# Side-chain replacements in a minibinder against the type III chaperone ShcO1

The binder covered a surface of ShcO1, from Pseudomonadota, formed by a leucine-rich helix, neighbouring strands and a short turn, with charged residues around the margin. The starting design was a helical minibinder of 82 residues. All structures and binding outcomes were computational estimates, and none was measured.

Target: MDNYPTQRLENVLRPLGADSAQLEALRQEGHLLWPLSAGNECLLVASADGKSVFIIHSLTSIDPEQDGRLLALSLHLNLTPAHTLNASIALDIDQRLLCLRYSHSLTHGDAEPLGQVLEQLQQLSLQLRETIARFRQDQQALLNRSANPAAMRGRSLMSEKQP

Starting binder: MSIEELLDPKFIRKLLISIGQGDNKESQFKLLIAYLKSFEKLDDPKIKKKVEELFKLVEETAKRTGMYEEYKKALEEYERSR

Computed backbone of the complex, before any changes:
């Protein structure tokens, strides 16, 4: 009987509909692109000890030289776990991507089923993508308004009325 | 947000407390390192000096709170990937 790092994940994914080609790819590479609804997908990575799976959703491309404010937002969101369901936003510097990352135990008897976790994380990732897109739109709009000196002149530069 | 708010030591200290309370320390340090490094490209001496001070704060805090290994791994990975 061979024990290998992906065995637990394979056994969990089979009832979720993984076919033999998907499971073979997972066993050979240690990771698998998992299809989700509406043409979306996430990356599943078996941990080296076989006890966990990392679930990774791409959120957005990032240029660290231009996107410092987005990095600040990401750090702020990680301060408030309720917004990330105990997942964290992480940087894949090689691919210039912000990702949502969650570690799921395959061995704890009280852990939610993987299928339910995948659905929750997909919903969170979609919400975060929308938050990021709106943040970028709002920051561009604020920068455009800040280039109008008349709006900024006056007491405290007329940007706030209350102390 | 102004540069002063983005590089406020109080914000950095809050982040370090949060990293210490979590169980994803290396990943959070990578994000913090990328954040601080993003300001080095502005090529402004005041900003470069402030970033250097914040990196010192981060390193000293990581040592005092038992997170130095996670910080060093995150820094090494970031530097290798640049």
């Amino acid at each position: 009987m061979d024990n290998y790092p992906t065995q637990r994940l394979e056994n969990v994914l089979r009832p979720l509909g993984a076919d033999s080609a998907q499971l073979e790819a997972l066993r050979q590479e240690g990771h698998l692109l998992w299809p989700l609804s509406a043409g979306n997908e996430c990356l599943l990575v078996a941990s080296a000890d076989g006890k966990s799976v990392f679930i990774i959703h791409s959120l957005t491309s990032i240029d660290p030289e231009q996107d410092g404010r987005l990095l600040a937002l990401s750090l702020h969101l990680n301060l408030t776990p309720a917004h990330t369901l105990n997942a964290s936003i992480a940087l894949d510097i090689d691919q210039r991507l912000l990702c949502l990352r969650y570690s799921h135990s395959l061995t704890h008897g009280d852990a939610e089923p993987l299928g339910q976790v995948l659905e929750q994380l997909q919903q969170l990732s979609l919400q975060l993508r929308e938050t990021i897109a709106r943040f970028r739109q709002d920051q561009q709009a604020l920068l455009n308004r800040s280039a109008n000196p008349a709006a900024m002149r006056g007491r405290s530069l007329m940007s706030e009325k209350q102390p | 947000m102004s540069i002063e708010e983005l590089l406020d030591p109080k914000f950095i200290r809050k982040l370090l407390i949060s990293i210490g309370q979590g169980d994803n320390k290396e990943s959070q340090f990578k994000l913090l390192i990328a954040y601080l490094k993003s300001f080095e490209k502005l090529d402004d001496p005041k900003i470069k000096k402030k970033v250097e001070e914040l990196f010192k704060l981060v390193e000293e805090t990581a040592k005092r709170t038992g997170m130095y290994e996670e910080y060093k791994k995150a820094l090494e990975e970031y530097e290798r990937s640049r």

Each step altered the binder and was compared with the reference, the best design up to that point.

## 1. A34L+K41R

A34L+K41R was predicted to be deleterious. In binder helix 3, A34 had grazed target L71 and L91, and K41 had rested against target E65. Both side chains grew, and no reliable complex was obtained to show which was at fault.

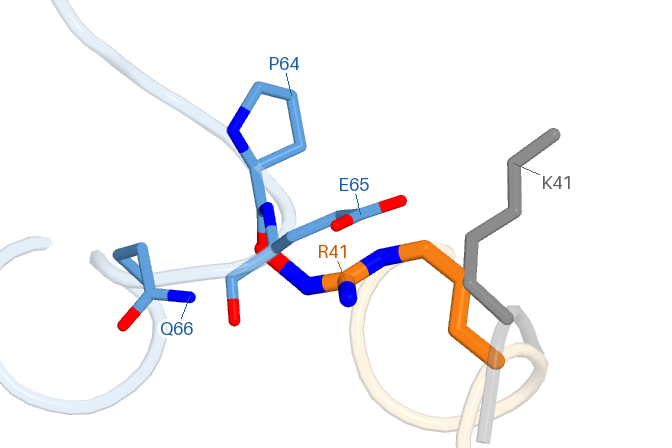
K41R near target P64, E65 and Q66, with the old side chain gray, the new one orange and target residues blue. Here and below, any dashes link polar atoms that lie close in one sampled model; some don't hold up in repeat predictions, and the text doesn't count them.

## 2. L31M+L32F+K41R

L31M+L32F+K41R ranked worse. Binder L31 had packed against target S74 and L75, with L32 at the edge of L75. Both positions stayed hydrophobic, yet the pose became uncertain. Shape may have mattered, although K41R was also present.

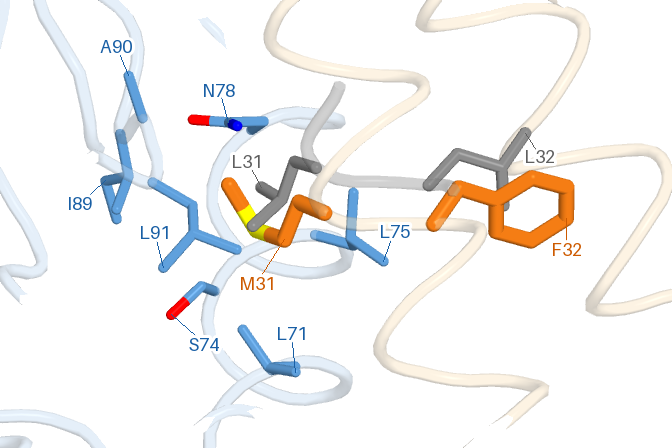
L31M and L32F near target L71, S74, L75 and N78.

## 3. L32K

L32K alone was predicted to impair binding, leaving no dependable pose. Although the leucine had only brushed target L75, a charge here may have disturbed that nonpolar patch or the binder's own packing.

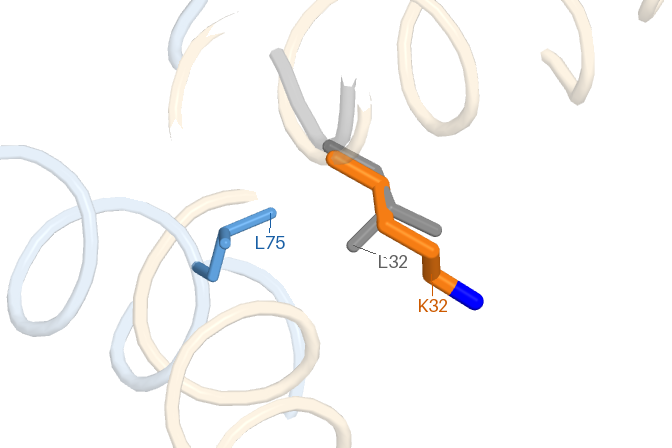
L32K beside target L75, with the variant laid onto the reference pose.

## 4. L6K+F11D+L31R

L6K+F11D+L31R was predicted to be damaging. Binder L6 had lightly touched target R69 and A72, while F11 and L31 flanked target L75. Charging these hydrophobic positions plausibly explained why the complex could no longer be modelled with confidence.

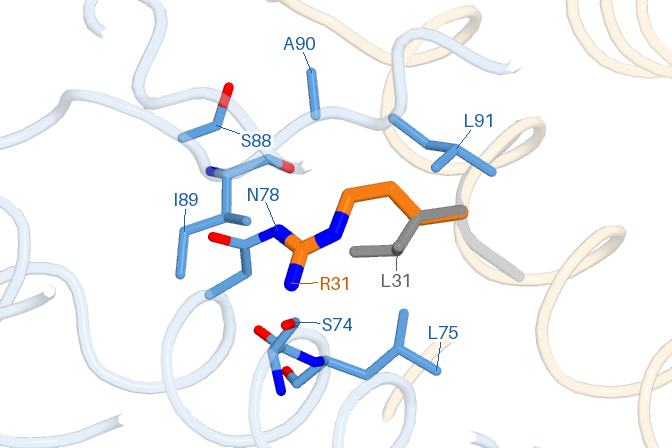
L31R near target S74, L75 and N78, overlaid on the reference pose.

## 5. L31M+Y35E+K41L

The L31M+Y35E+K41L variant was predicted to bind more weakly, and its placement was uncertain. Binder Y35 had covered target L71, A72 and L75, a nonpolar patch poorly suited to glutamate. K41L also removed the positive charge beside target E65, so the cause was not isolated.

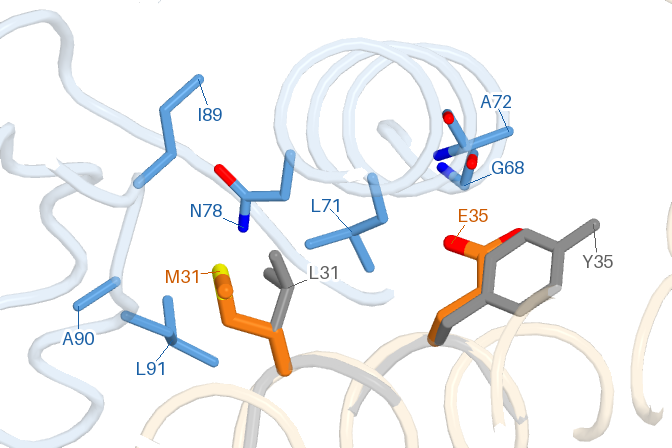
L31M and Y35E near target L71, A72 and A90, overlaid on the reference pose.

## 6. L6V+K41D

L6V+K41D ranked worse and gave no trustworthy pose. Valine shortened a side chain that only just reached target R69 and A72, while aspartate may have been repelled by target E65.

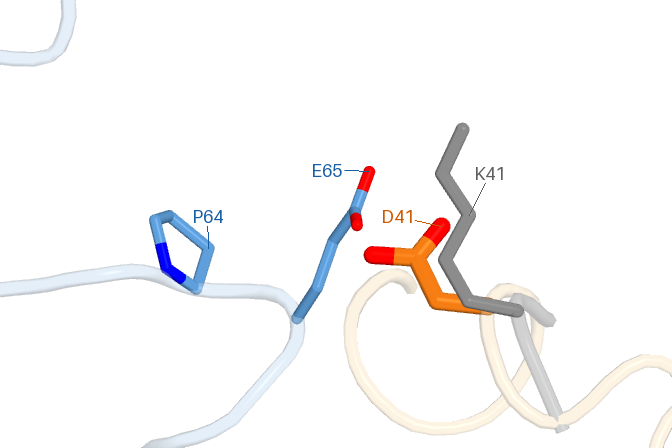
K41D beside target P64 and E65, overlaid on the reference pose.

## 7. Y78R+S81N

Y78R+S81N was predicted to be deleterious. Both original residues, in binder helix 5, had packed against target I93, and S81 had hydrogen-bonded to target D94. The variant lacked a well-defined pose, possibly because the aromatic ring was lost.

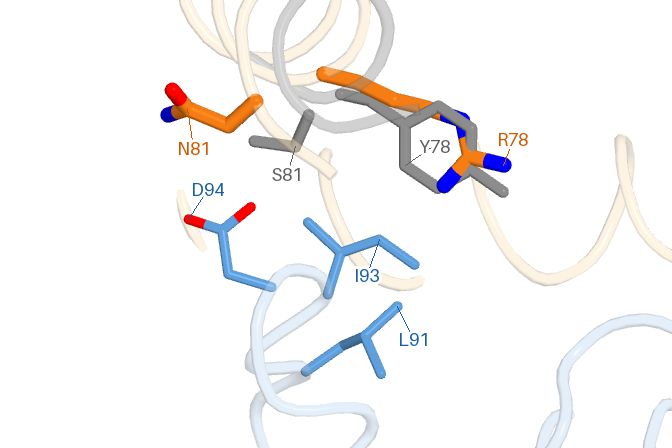
Y78R and S81N near target L91, I93 and D94, overlaid on the reference pose.

## 8. L6I+S27K+Y35H

L6I+S27K+Y35H was predicted to impair binding, and no pose was secure. Binder L6 and S27 had made only marginal contacts, the latter with target S88 and A90. The smaller, more polar histidine may have covered target L71, A72 and L75 less well than tyrosine.

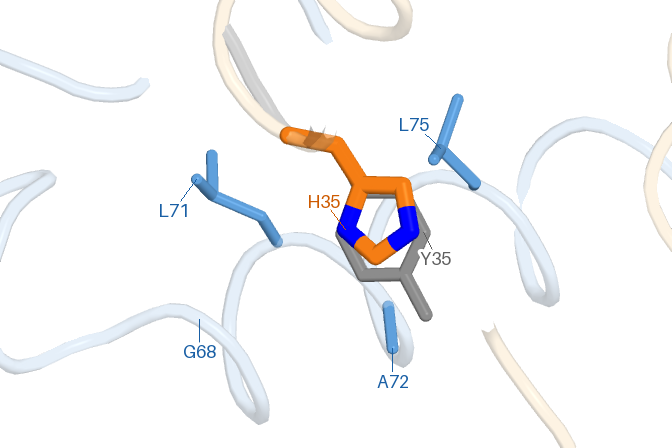
Y35H near target G68, L71, A72 and L75, overlaid on the reference pose.

## 9. S27N+S81R

S27N+S81R was predicted to be beneficial and became the reference. R81 kept the contact with target I93 and exchanged serine's hydrogen bond to target D94 for a salt bridge, a plausible source of the gain. N27 only skimmed target A90. Elsewhere, binder K30 reached I93, binder E77 approached the like-charged D94, and binder N24 lost its hydrogen bond to target S88.

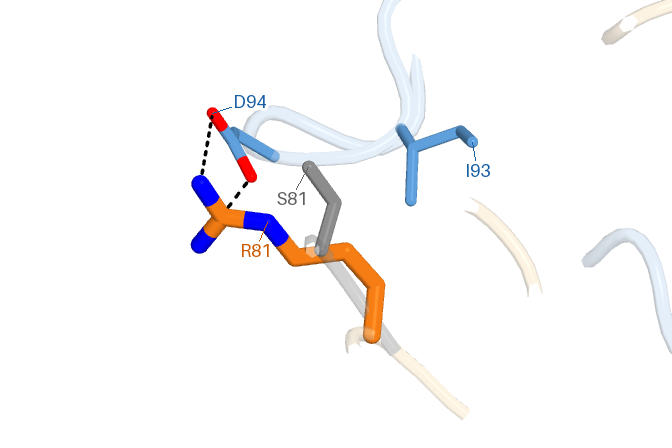
S81R beside target I93 and D94.

## 10. L15A+N24D+K30L

L15A+N24D+K30L was predicted to improve binding greatly, and all three replacements were carried forward. In a binder loop, D24 added a salt bridge to the existing contact with target R101. L30 met target I93 as lysine had, but with a fully nonpolar side chain. A15 gave up packing on target L75 and most of its contact with L79, while nearby binder S18 gained a hydrogen bond to the backbone of target N78. The individual contributions were not separated.

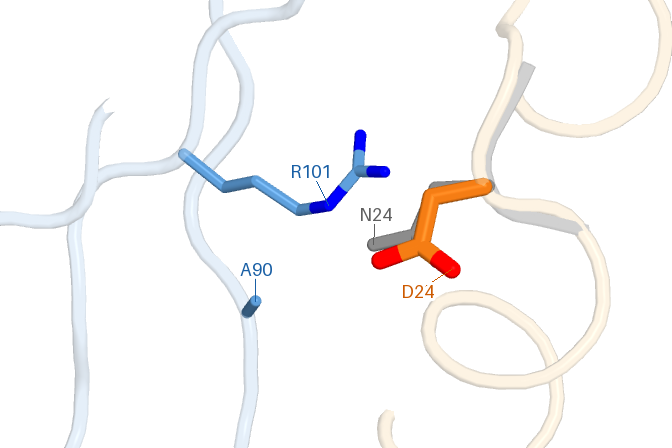
N24D near target A90 and R101.

## 11. F11M+Q28R

F11M+Q28R ranked far worse, with no credible pose. In the reference, binder F11 lay against target L75, H76 and L79, and Q28 hydrogen-bonded to target N78 and the I89 backbone. Methionine lacked the broad ring, and arginine could not reproduce the acceptor role of glutamine's amide. Either could have mattered.

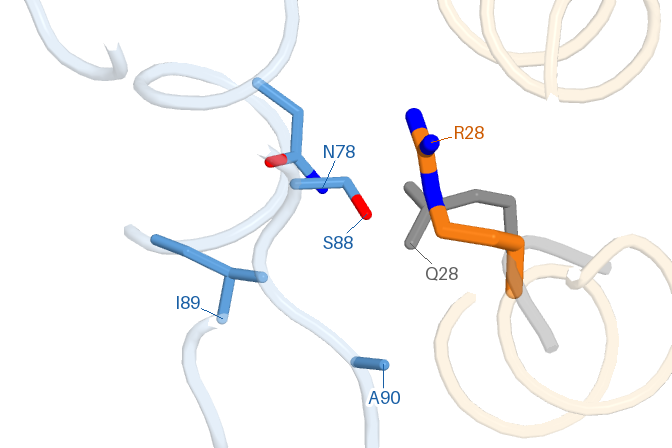
Q28R near target N78, S88, I89 and A90.

## 12. Y78H

Y78H was predicted to be strongly deleterious. Tyrosine had packed against target I93, whereas histidine made no stable target contact. Binder N27 also lost its packing on target A90 and its hydrogen bond to the L91 backbone, suggesting that the larger ring helped position other parts of the interface.

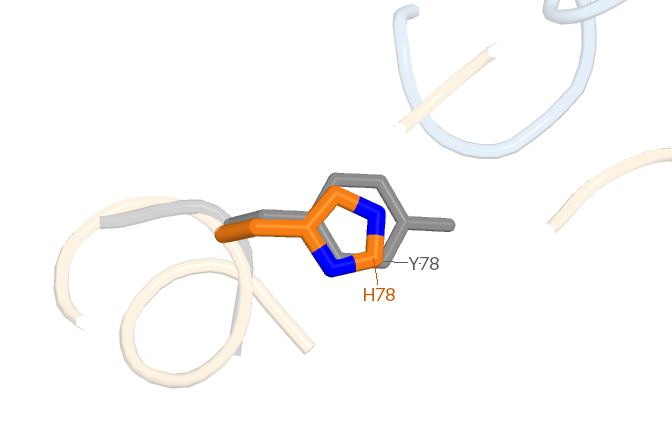
Y78H, with the old binder laid onto the new pose and no target residue close enough to draw.

## 13. K25P+A34Y

K25P+A34Y was predicted to be neutral and was not retained. Binder position 25 had no persistent target contact in either form. Y34 packed against target P64, E65, L91 and I93, well beyond alanine's light contacts. However, binder L31 shifted from target S74 toward L71, A90 and L91, and binder Y78 left I93, so gains and losses may have cancelled.

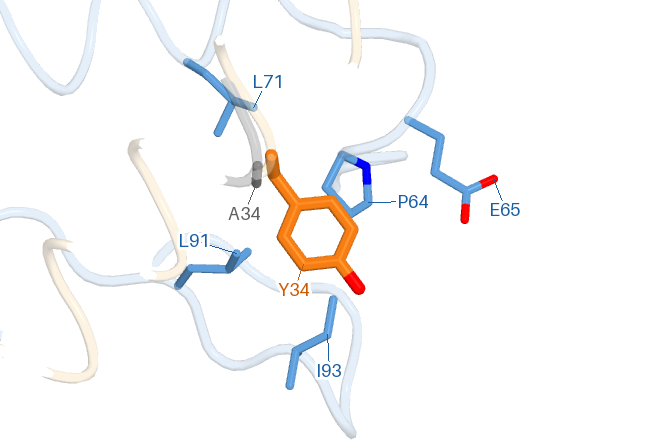
A34Y near target P64, E65, L71, L91 and I93.

## 14. R81F

R81F was predicted to be advantageous and entered the reference. Phenylalanine gave up the salt bridge with target D94, kept the contact with I93 and also packed against target P64 and R96. Broader ring packing apparently outweighed the charge pair.

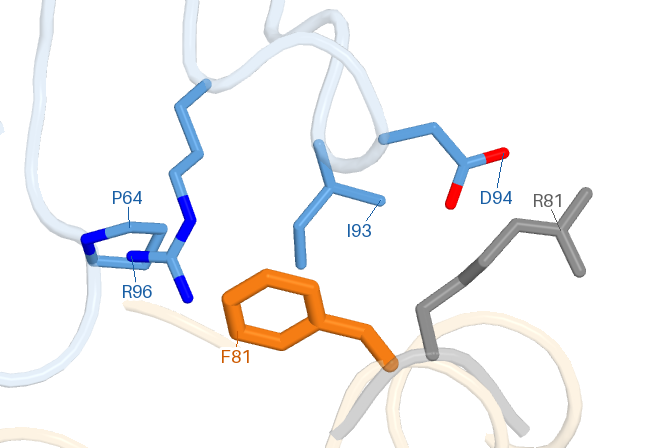
R81F near target P64, I93, D94 and R96.

## 15. D23H+Y35K

The D23H+Y35K variant was predicted to bind much more weakly and could not be placed reliably. It removed the acid of binder D23, which had formed a salt bridge with target R101, and substituted a charge for the ring covering target L71, A72 and L75.

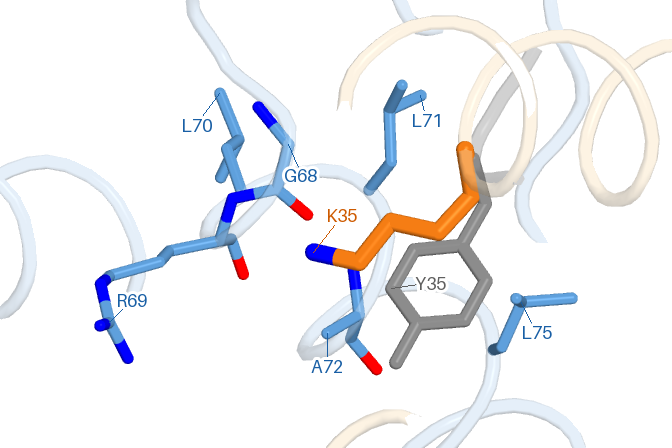
Y35K near target L71, A72 and L75, overlaid on the reference pose.

## 16. L31A+L32S+Y78V

L31A+L32S+Y78V was predicted to be severely damaging. Binder L31 and L32 had both packed against target L75, and Y78 against target I93. Shrinking all three probably removed too much nonpolar surface, and the pose was no longer well defined.

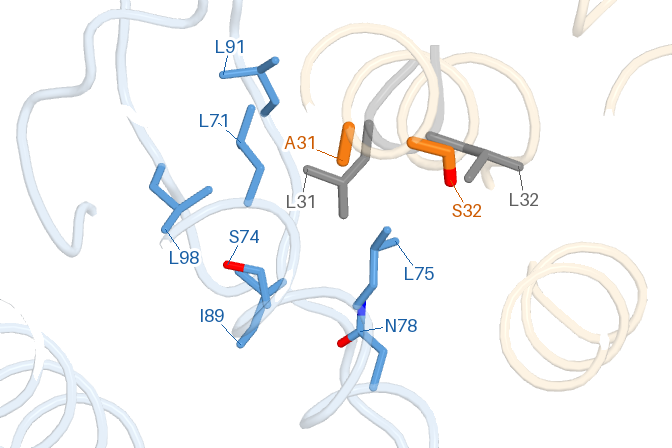
L31A and L32S near target L71, S74, L75 and L91.

## 17. F11Y+L31I+A34F

F11Y+L31I+A34F ranked worse. Y11 traded packing on target L75, H76 and L79 for a hydrogen bond to the A72 backbone. I31 left target S74 but met L71, L75, A90 and L91, and F34 packed against target P64, L91 and I93. Binder R80 gained a salt bridge with target D94, while binder Y35 lost target L71 and Y78 lost I93. The new contacts apparently did not compensate for those displaced.

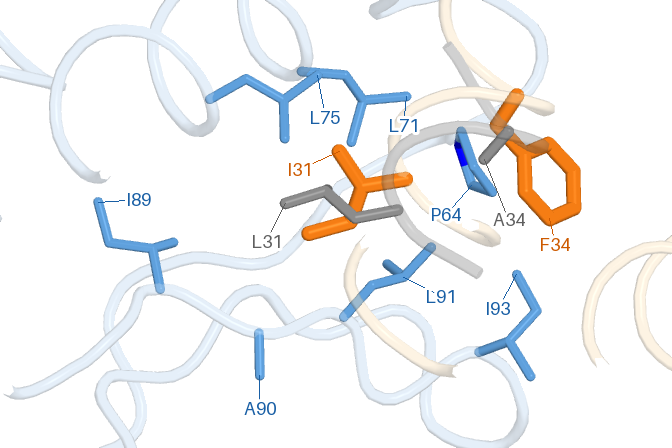
L31I and A34F near target P64, L71, L75, L91 and I93.

## The final design and the target's preferences

The best design came from step 14. It carried L15A+N24D+S27N+K30L+S81F, ranked far better than the start and had a confidently predicted interface.

Final binder: MSIEELLDPKFIRKALISIGQGDDKENQFLLLIAYLKSFEKLDDPKIKKKVEELFKLVEETAKRTGMYEEYKKALEEYERFR

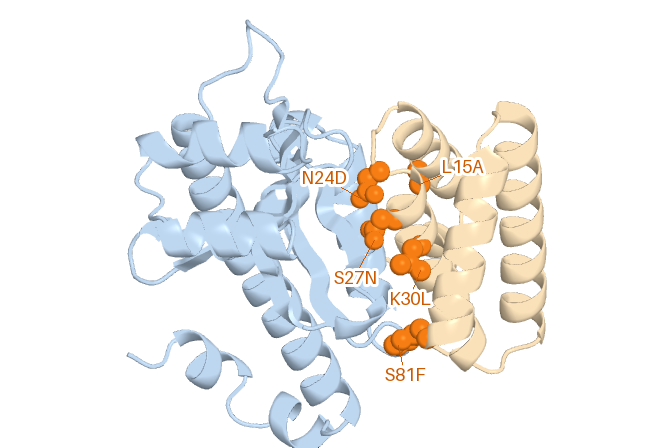
The final complex, with the target pale blue, the binder pale orange and side chains that differ from the start as orange spheres.

The predictions favored hydrophobic cover at two sites. Around target L75, the binder used aromatic F11 and Y35 with leucines at 31 and 32. Around target I93, it used L30, Y78 and F81, and at position 81 a ring ranked above a salt-bridging arginine. Polar contacts completed the interface: binder D23 and D24 paired with target R101, while S18, N27 and Q28 hydrogen-bonded to target N78 and the backbone of the adjacent strand. Binder K41 stayed beside target E65, and every variant that changed it ranked worse.

The predictions disfavored charged or smaller residues over the L75 patch and histidine in place of binder Y78. Designs with more bulk at position 34 showed no net gain. Only L32K, Y78H and R81F were tested alone, so the other preferences were inferred from combined replacements.